The starting design is a 94-residue minibinder that rests two helices against the probable chemoreceptor glutamine deamidase CheD, from unclassified Candidatus Altiarchaeales.

Target sequence, possibly a single domain: MPKKITIGMAEFRIVHNPCILEILGLGSCIAICLYDRKNRIAAMAHSMLPDSRNSAPGINPLRFVDKTVDAMLSSMNALGCKNRDIRAKICGGAEIFHNVPKLSDIGRQNIKAVRKKLRSKGIKIIAEDVGGSEGRSIWFDTETGDVVISKIHKPTITI

Starting binder: DDEEDEEEEEEFNVKGKKFKVIFRMPDKMIRKEILESVKDILEGADEKDIDDFLRLLLNELESFIDYLLDEGDGDRDEEDDGHPDIMIVLEPLN

Here is the predicted structure of the unmutated complex.
Amino acid sequence: MPKKITIGMAEFRIVHNPCILEILGLGSCIAICLYDRKNRIAAMAHSMLPDSRNSAPGINPLRFVDKTVDAMLSSMNALGCKNRDIRAKICGGAEIFHNVPKLSDIGRQNIKAVRKKLRSKGIKIIAEDVGGSEGRSIWFDTETGDVVISKIHKPTITI
Amino acid sequence: DDEEDEEEEEEFNVKGKKFKVIFRMPDKMIRKEILESVKDILEGADEKDIDDFLRLLLNELESFIDYLLDEGDGDRDEEDDGHPDIMIVLEPLN
């Protein structure tokens, strides 16, 4: 059975060996799945907030999409990956709480931030399942590059 | 004399399951809105799905806490590097 690794909030993992990377209970957060097929290196992150500009010192930078992408790419580049060889799939950014106006836009902001950041780094996004109003759980198969997505009461999809 | 920065807690039932939510946060309007949303989401869940919805809610509440702390005013006292604790805890009781 393939090894399964759960990615917590404000975390990422890089793997060289085939495994399943999972995120459970993804709401307004963004899952960032990066795969370099040439070097067979994969990474997945679970990030919560779009912009680190206002964060106080000492706060875990992986809470923020822009810092998370920087960290993922820095680590993959150190392993020999080139940005032009890395492909991205992104999931999440839902609006779970419709009745909290101050907080309802976080998902949309995360989607915008991750698209902008990946584009600025020359990383192609080859698949997405973002937005909407439903939570997700996802499984990233680092051998195939497939991302399986589950939403409660709906058939799973693969992107 | 009630504590104005005190924890607010409420117990509620959804489909035979009992829950407690505890808030410590300055904005009572947002507190009420979050509580109503939590109740609505859990009311929509089948019993078999409640654990999945609970996980989703806990993750979302953690993101809200981080968002509110990050959105907190940029005008902090020199030696105070944070808001009062913002806490939102949701737990099943049975």
């Amino acid at each position: 059975m393939p090894k399964k690794i759960t990615i917590g909030m404000a975390e990422f993992r890089i793997v060289h060996n085939p495994c399943i990377l999972e995120i459970l209970g993804l709401g307004s957060c963004i899952a960032i799945c990066l795969y370099d097929r040439k070097n067979r290196i994969a990474a997945m992150a679970h990030s919560m907030l779009p912009d680190s500009r206002n964060s106080a010192p000492g706060i875990n930078p992986l809470r923020f999409v822009d810092k998370t992408v920087d960290a993922m790419l820095s680590s993959m580049n150190a392993l020999g990956c080139k940005n032009r060889d890395i492909r991205a799939k992104i999931c999440g950014g839902a609006e779970i709480f419709h009745n909290v106006p101050k907080l309802s836009d976080i998902g949309r902001q995360n989607i915008k931030a991750v698209r902008k950041k990946l584009r600025s780094k020359g990383i192609k996004i080859i698949a997405e399942d973002v937005g909407g109003s439903e939570g997700r759980s996802i499984w990233f198969d680092t051998e195939t590059g497939d991302v399986v997505i589950s939403k409660i009461h709906k058939p799973t999809i693969t992107i | 004399d009630d504590e104005e920065d005190e924890e607010e807690e409420e117990e509620f039932n959804v489909k035979g399951k009992k829950f407690k939510v505890i808030f410590r946060m300055p904005d009572k309007m947002i507190r009420k809105e979050i509580l109503e949303s939590v109740k609505d989401i859990l009311e929509g869940a089948d019993e078999k799905d409640i654990d999945d919805f609970l996980r989703l809610l806990l993750n979302e509440l953690e993101s809200f806490i981080d968002y509110l702390l990050d959105e907190g005013d940029g005008d902090r006292d020199e030696e105070d590097d944070g808001h009062p604790d913002i806490m939102i805890v949701l737990e099943p009781l049975n």

Every verdict on binding comes from a prediction, so outcomes and structures alike are computed rather than measured.

The binder's first helix (including positions 30 to 41) lies against target F97, V100, K102 and L103. Its second (including positions 49 to 70) runs from target I152 past target S28 to target F64. Residues belong to the binder unless marked as the target's. Each variant is compared with its parent, the best design so far.

## Variant 1

Q: E33 touches target V100, F53 touches target I152, S63 only grazes the target, and D66 forms a salt bridge with target R63. What do E33Q, F53L, S63N and D66A do?

A: They are expected to help, and this variant becomes the parent. N63 hydrogen-bonds to target S28 and the backbone of target M48, which may outweigh the lost salt bridge. Q33 and L53 keep the same partners. No single substitution can be credited.

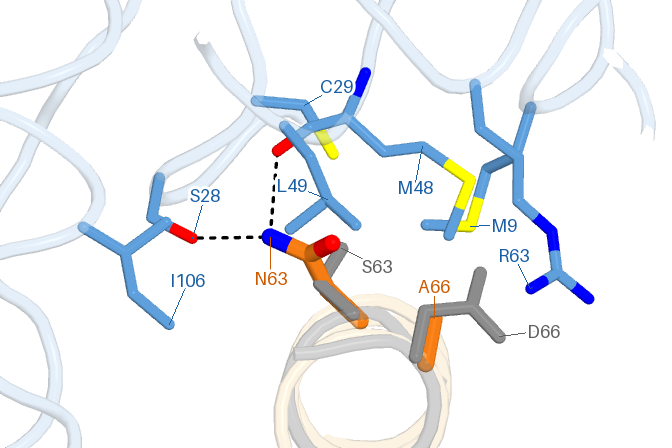
S63N and D66A near target S28, M48 and R63, with old side chains gray, new ones orange and target residues blue. Dashes in these pictures mark polar contacts in a single prediction; the description keeps to bonds found in a majority of the models.

## Variant 2

Q: E60 hydrogen-bonds to the side chain and backbone of target S28, while L61 leans on target F97. How do E60R and L61F fare?

A: The pair is expected to hurt badly. No reliable placement of the binder emerges. Arginine reverses the charge and cannot accept hydrogen bonds as glutamate does, a plausible cause.

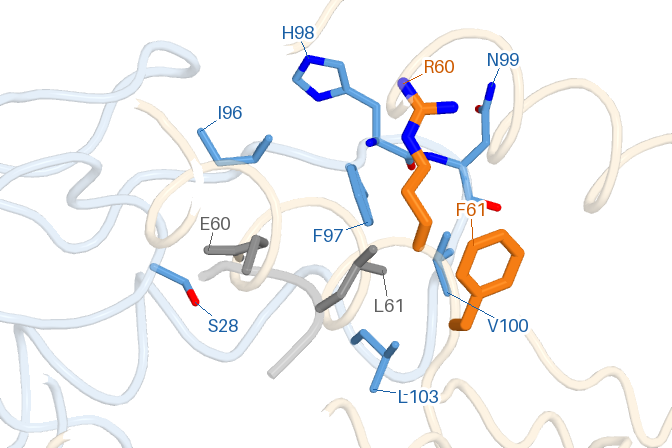
E60R and L61F, overlaid on the parent's pose, near target S28 and F97.

## Variant 3

Q: A66 skims target M48 and R63, and L68 rests against target K102 and L103. What about A66L with L68N?

A: These are expected to hurt. L66 reaches its neighbours, but N68 has no stable partner, and binder F64 loses target F97 and I106. A polar amide probably replaces leucine poorly here.

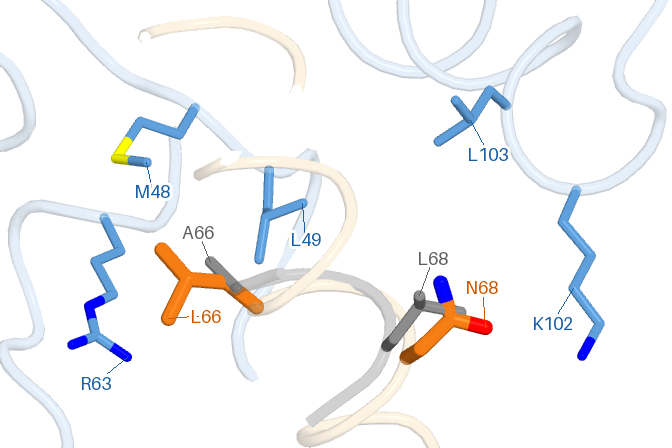
A66L and L68N near target M48, R63, K102 and L103.

## Variant 4

Q: Binder F64 sits among target F97, L103 and I106, while D70 meets the target's own F64. Do F64L and D70T matter?

A: Little difference is expected, so the parent stays. L64 keeps only target L103, and T70 still touches target F64. The binder's aromatic ring may be dispensable.

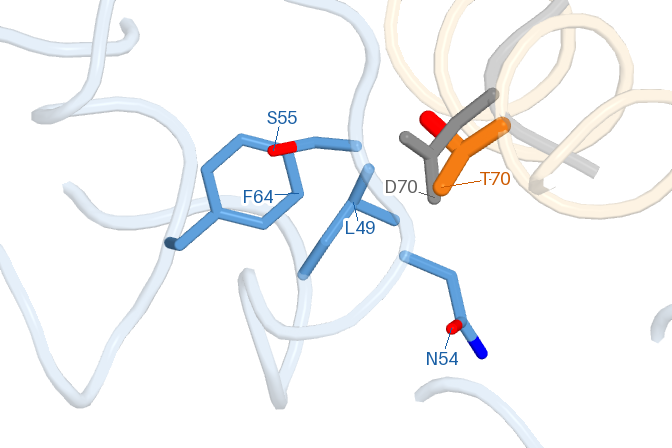
D70T near target L49, S55 and F64.

## Variant 5

Q: V38 and L61 touch target F97, N59 hydrogen-bonds to the backbone of target L24 and G25, and N63 bonds to target S28 and M48. What follows from V38F, N59I, L61V and N63M?

A: The set is expected to hurt. All four still touch the target, and M63 reaches target L49 and I106, but both asparagines' hydrogen bonds vanish. Extra nonpolar contact seems inadequate compensation.

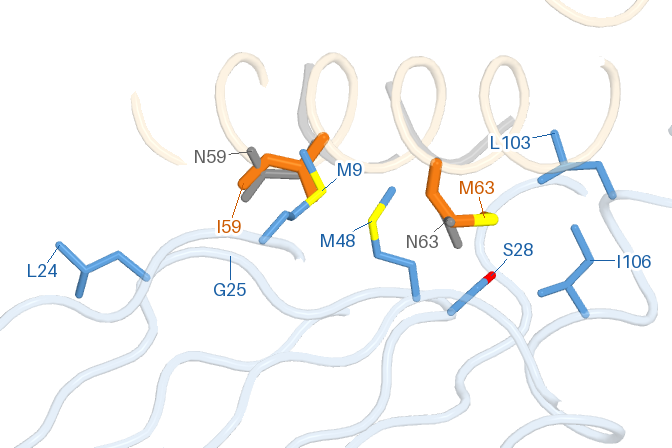
N63M and N59I near target L24, G25, S28 and M48.

## Variant 6

Q: With E60 bonded to target S28 and binder F64 against target F97, L103 and I106, what happens under E60Y and F64L?

A: They are expected to hurt severely, and the binder's position becomes uncertain. Since F64L was tolerated in variant 4, the bulky, uncharged tyrosine is the likelier cause.

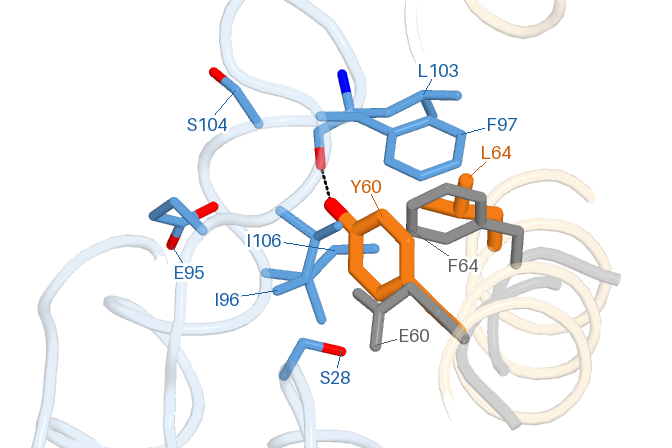
E60Y and F64L near target S28, F97 and L103.

## Variant 7

Q: N63 bonds to target S28 and M48, and binder F64 contacts target F97, L103 and I106. How about N63W and F64Y?

A: This is expected to hurt greatly. W63 keeps the backbone bond to target M48 but loses target S28, Y64 retains only target L103, and L68 loses its contacts. The large indole may displace its neighbours.

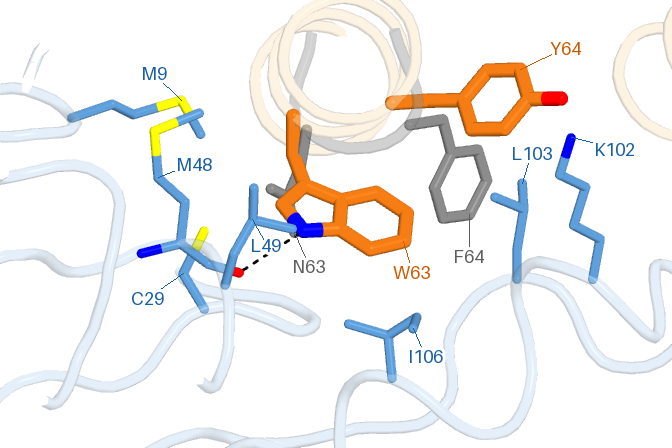
N63W and F64Y near target M48, L103 and I106.

## Variant 8

Q: I30 lies against target K102, and D70 against target F64. Where do I30L and D70H lead?

A: Together they are expected to help, and both enter the parent. L30 adds target L103, H70 adds target S55, and I34 now touches target L103 rather than V100. Either substitution could improve the fit at this end of the interface.

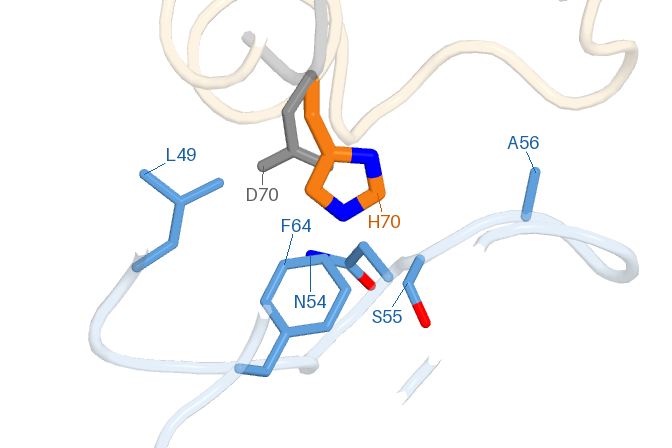
D70H near target S55 and F64.

## Variant 9

Q: I34 touches target L103, D52 grazes target I152, E62 meets target M9, and binder F64 contacts target F97, L103 and I106. What do I34G, D52N, E62Q and F64H bring?

A: They are expected to hurt substantially. Q62 and H64 keep their partners and N52 remains peripheral, but G34 and L30 lose contact with the target. Glycine may loosen the first helix, and histidine may be too polar for its surroundings.

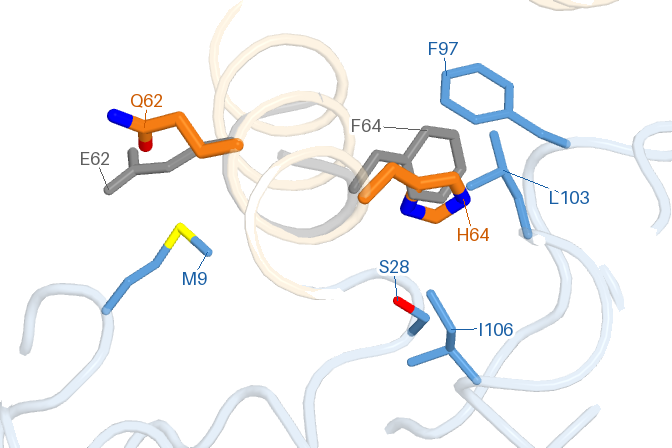
F64H and E62Q near target M9, F97, L103 and I106.

## Variant 10

Q: V38 touches target F97, and E60 bonds to target S28. What is the effect of V38A with E60H?

A: It is expected to hurt heavily. A38 scarcely reaches target F97, yet H60 preserves glutamate's contacts and hydrogen bonds. Contacts alone hardly explain so large a drop; losing the negative charge may contribute.

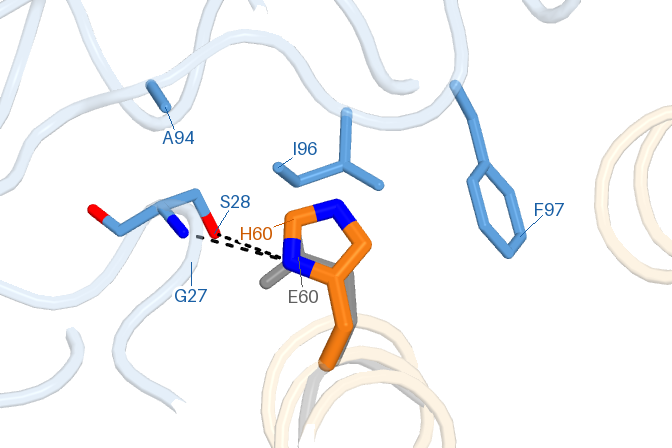
E60H near target G27, S28, I96 and F97.

## Variant 11

Q: E62 rests on target M9, and L68 on target K102 and L103. How do E62D and L68K compare?

A: These substitutions are expected to hurt sharply. Salt bridges form from D62 to target R63 and from D27 to target K102, but K68 also sits near that target lysine. Repulsion and lost hydrophobic packing probably outweigh the gains.

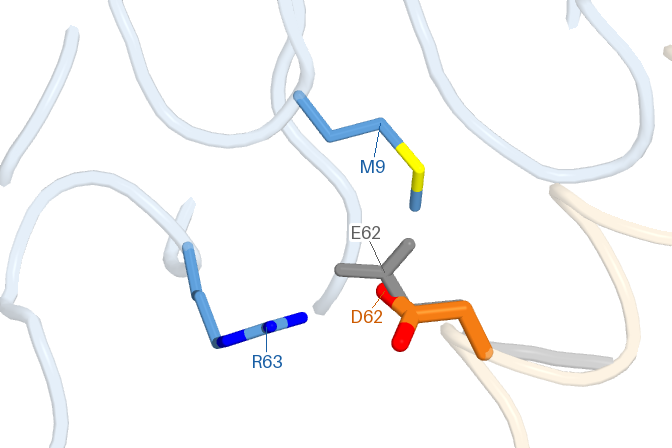
E62D near target M9 and R63.

## Variant 12

Q: N59 bonds to the backbone of target L24 and G25, while binder F64 meets target F97, L103 and I106. What of N59P and F64L?

A: The combination is expected to hurt badly. P59 keeps only target M9, and L64 loses target I106. Proline is the likelier culprit, since it removes hydrogen bonds and strains helices.

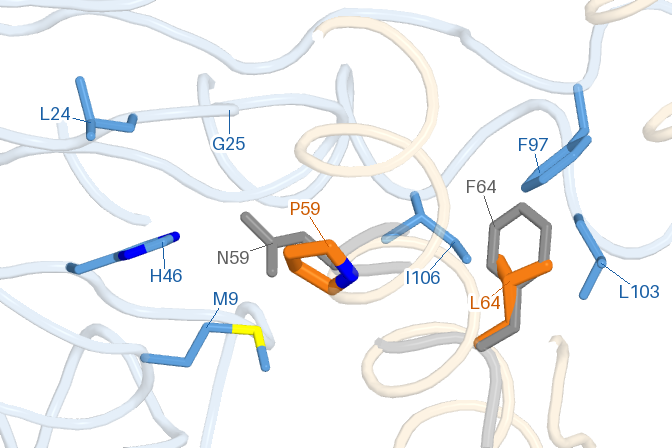
F64L and N59P near target L24, G25, F97 and L103.

## Variant 13

Q: L61 touches target F97, whereas D81, in a loop, has no lasting target contact. What changes with L61F and D81M?

A: The expected effect is neutral, and neither is kept. F61 only brushes target F97, and M81 finds no partner. This tolerance points to E60R as the problem in variant 2.

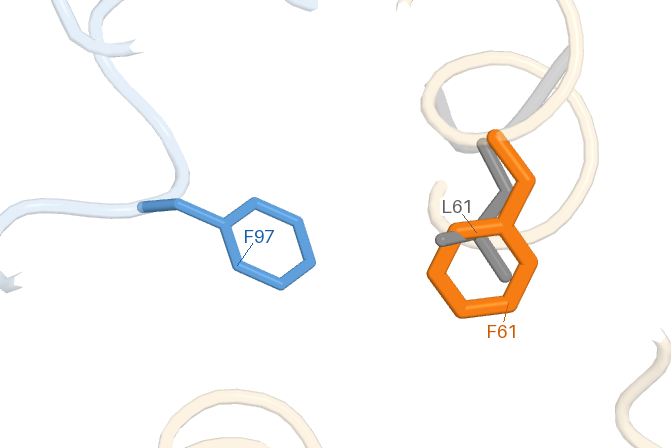
L61F beside target F97.

## Variant 14

Q: S37 touches target F97 and bonds to the backbone of target H98, while N59 bonds to target L24 and G25. What results from S37M and N59V?

A: They are expected to hurt greatly. M37 spreads across target F97, H98 and N99, and V59 keeps target M9, but both positions lose their backbone bonds. Again, packing seems a poor substitute.

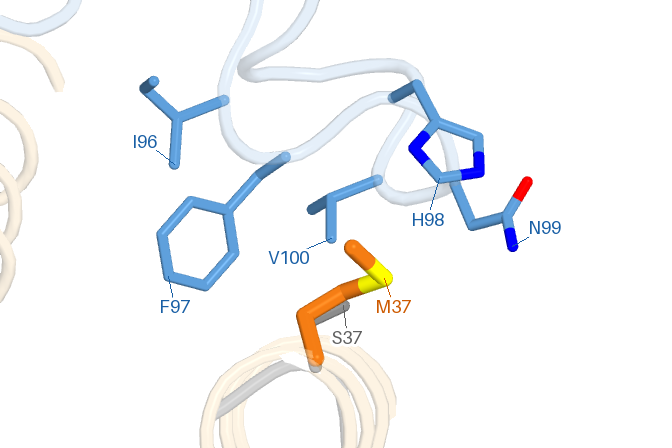
S37M near target F97, H98 and N99.

## Variant 15

Q: F23, in a strand, makes no consistent target contact, and binder F64 touches target F97, L103 and I106. How do F23V and F64V fare?

A: The pair is expected to help and is carried forward. V64 keeps target F97 and L103, V23 gains no target partner, and L30 loses target L103. The contacts do not explain the improvement.

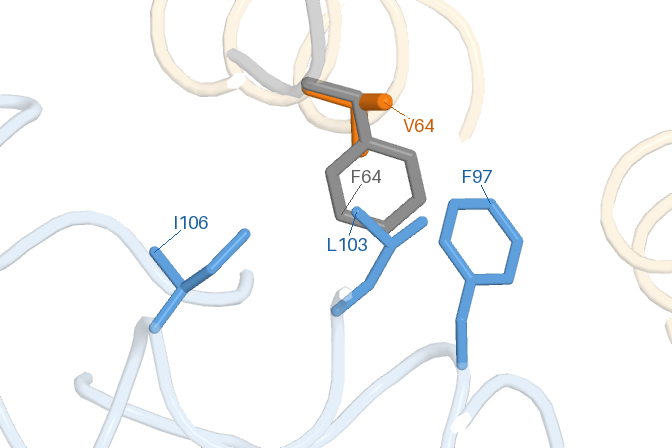
F64V near target F97, L103 and I106.

## The resulting design

Variant 15 is the overall best, with far better predicted binding than the start. It carries F23V, I30L, E33Q, F53L, S63N, F64V, D66A and D70H.

Final binder: DDEEDEEEEEEFNVKGKKFKVIVRMPDKMLRKQILESVKDILEGADEKDIDDLLRLLLNELENVIAYLLHEGDGDRDEEDDGHPDIMIVLEPLN

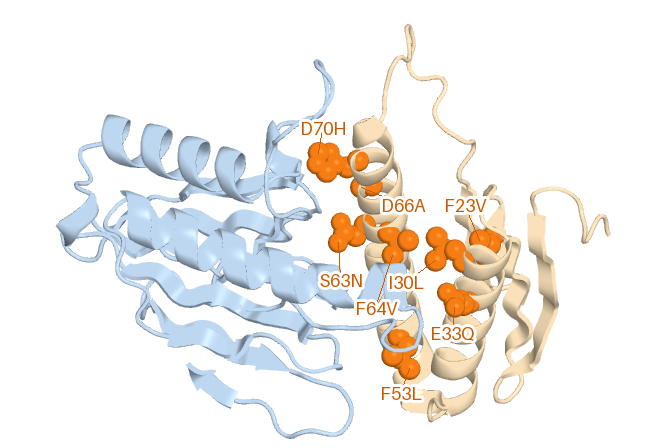
The final complex, with the target pale blue, the binder pale orange and side chains that differ from the start as orange spheres.

The predictions favor a polar centre on the second helix: asparagine at 59 for the backbone of target L24 and G25, glutamate at 60 for target S28, and asparagine at 63 for target S28 and M48. Every variant replacing one of these fares worse, though always alongside other substitutions.

Around that centre, they favor nonpolar side chains: V38, I41, L57 and L61 against target F97, and I34, Y67 and L68 against target L103. Valine suffices at 64, and leucine at 30 with histidine at 70 suits the edge. They disfavor trading central hydrogen bonds for bulk, putting glycine at 34 or proline at 59 within the helices, and placing a polar or positive side chain at 68 beside target K102 and L103.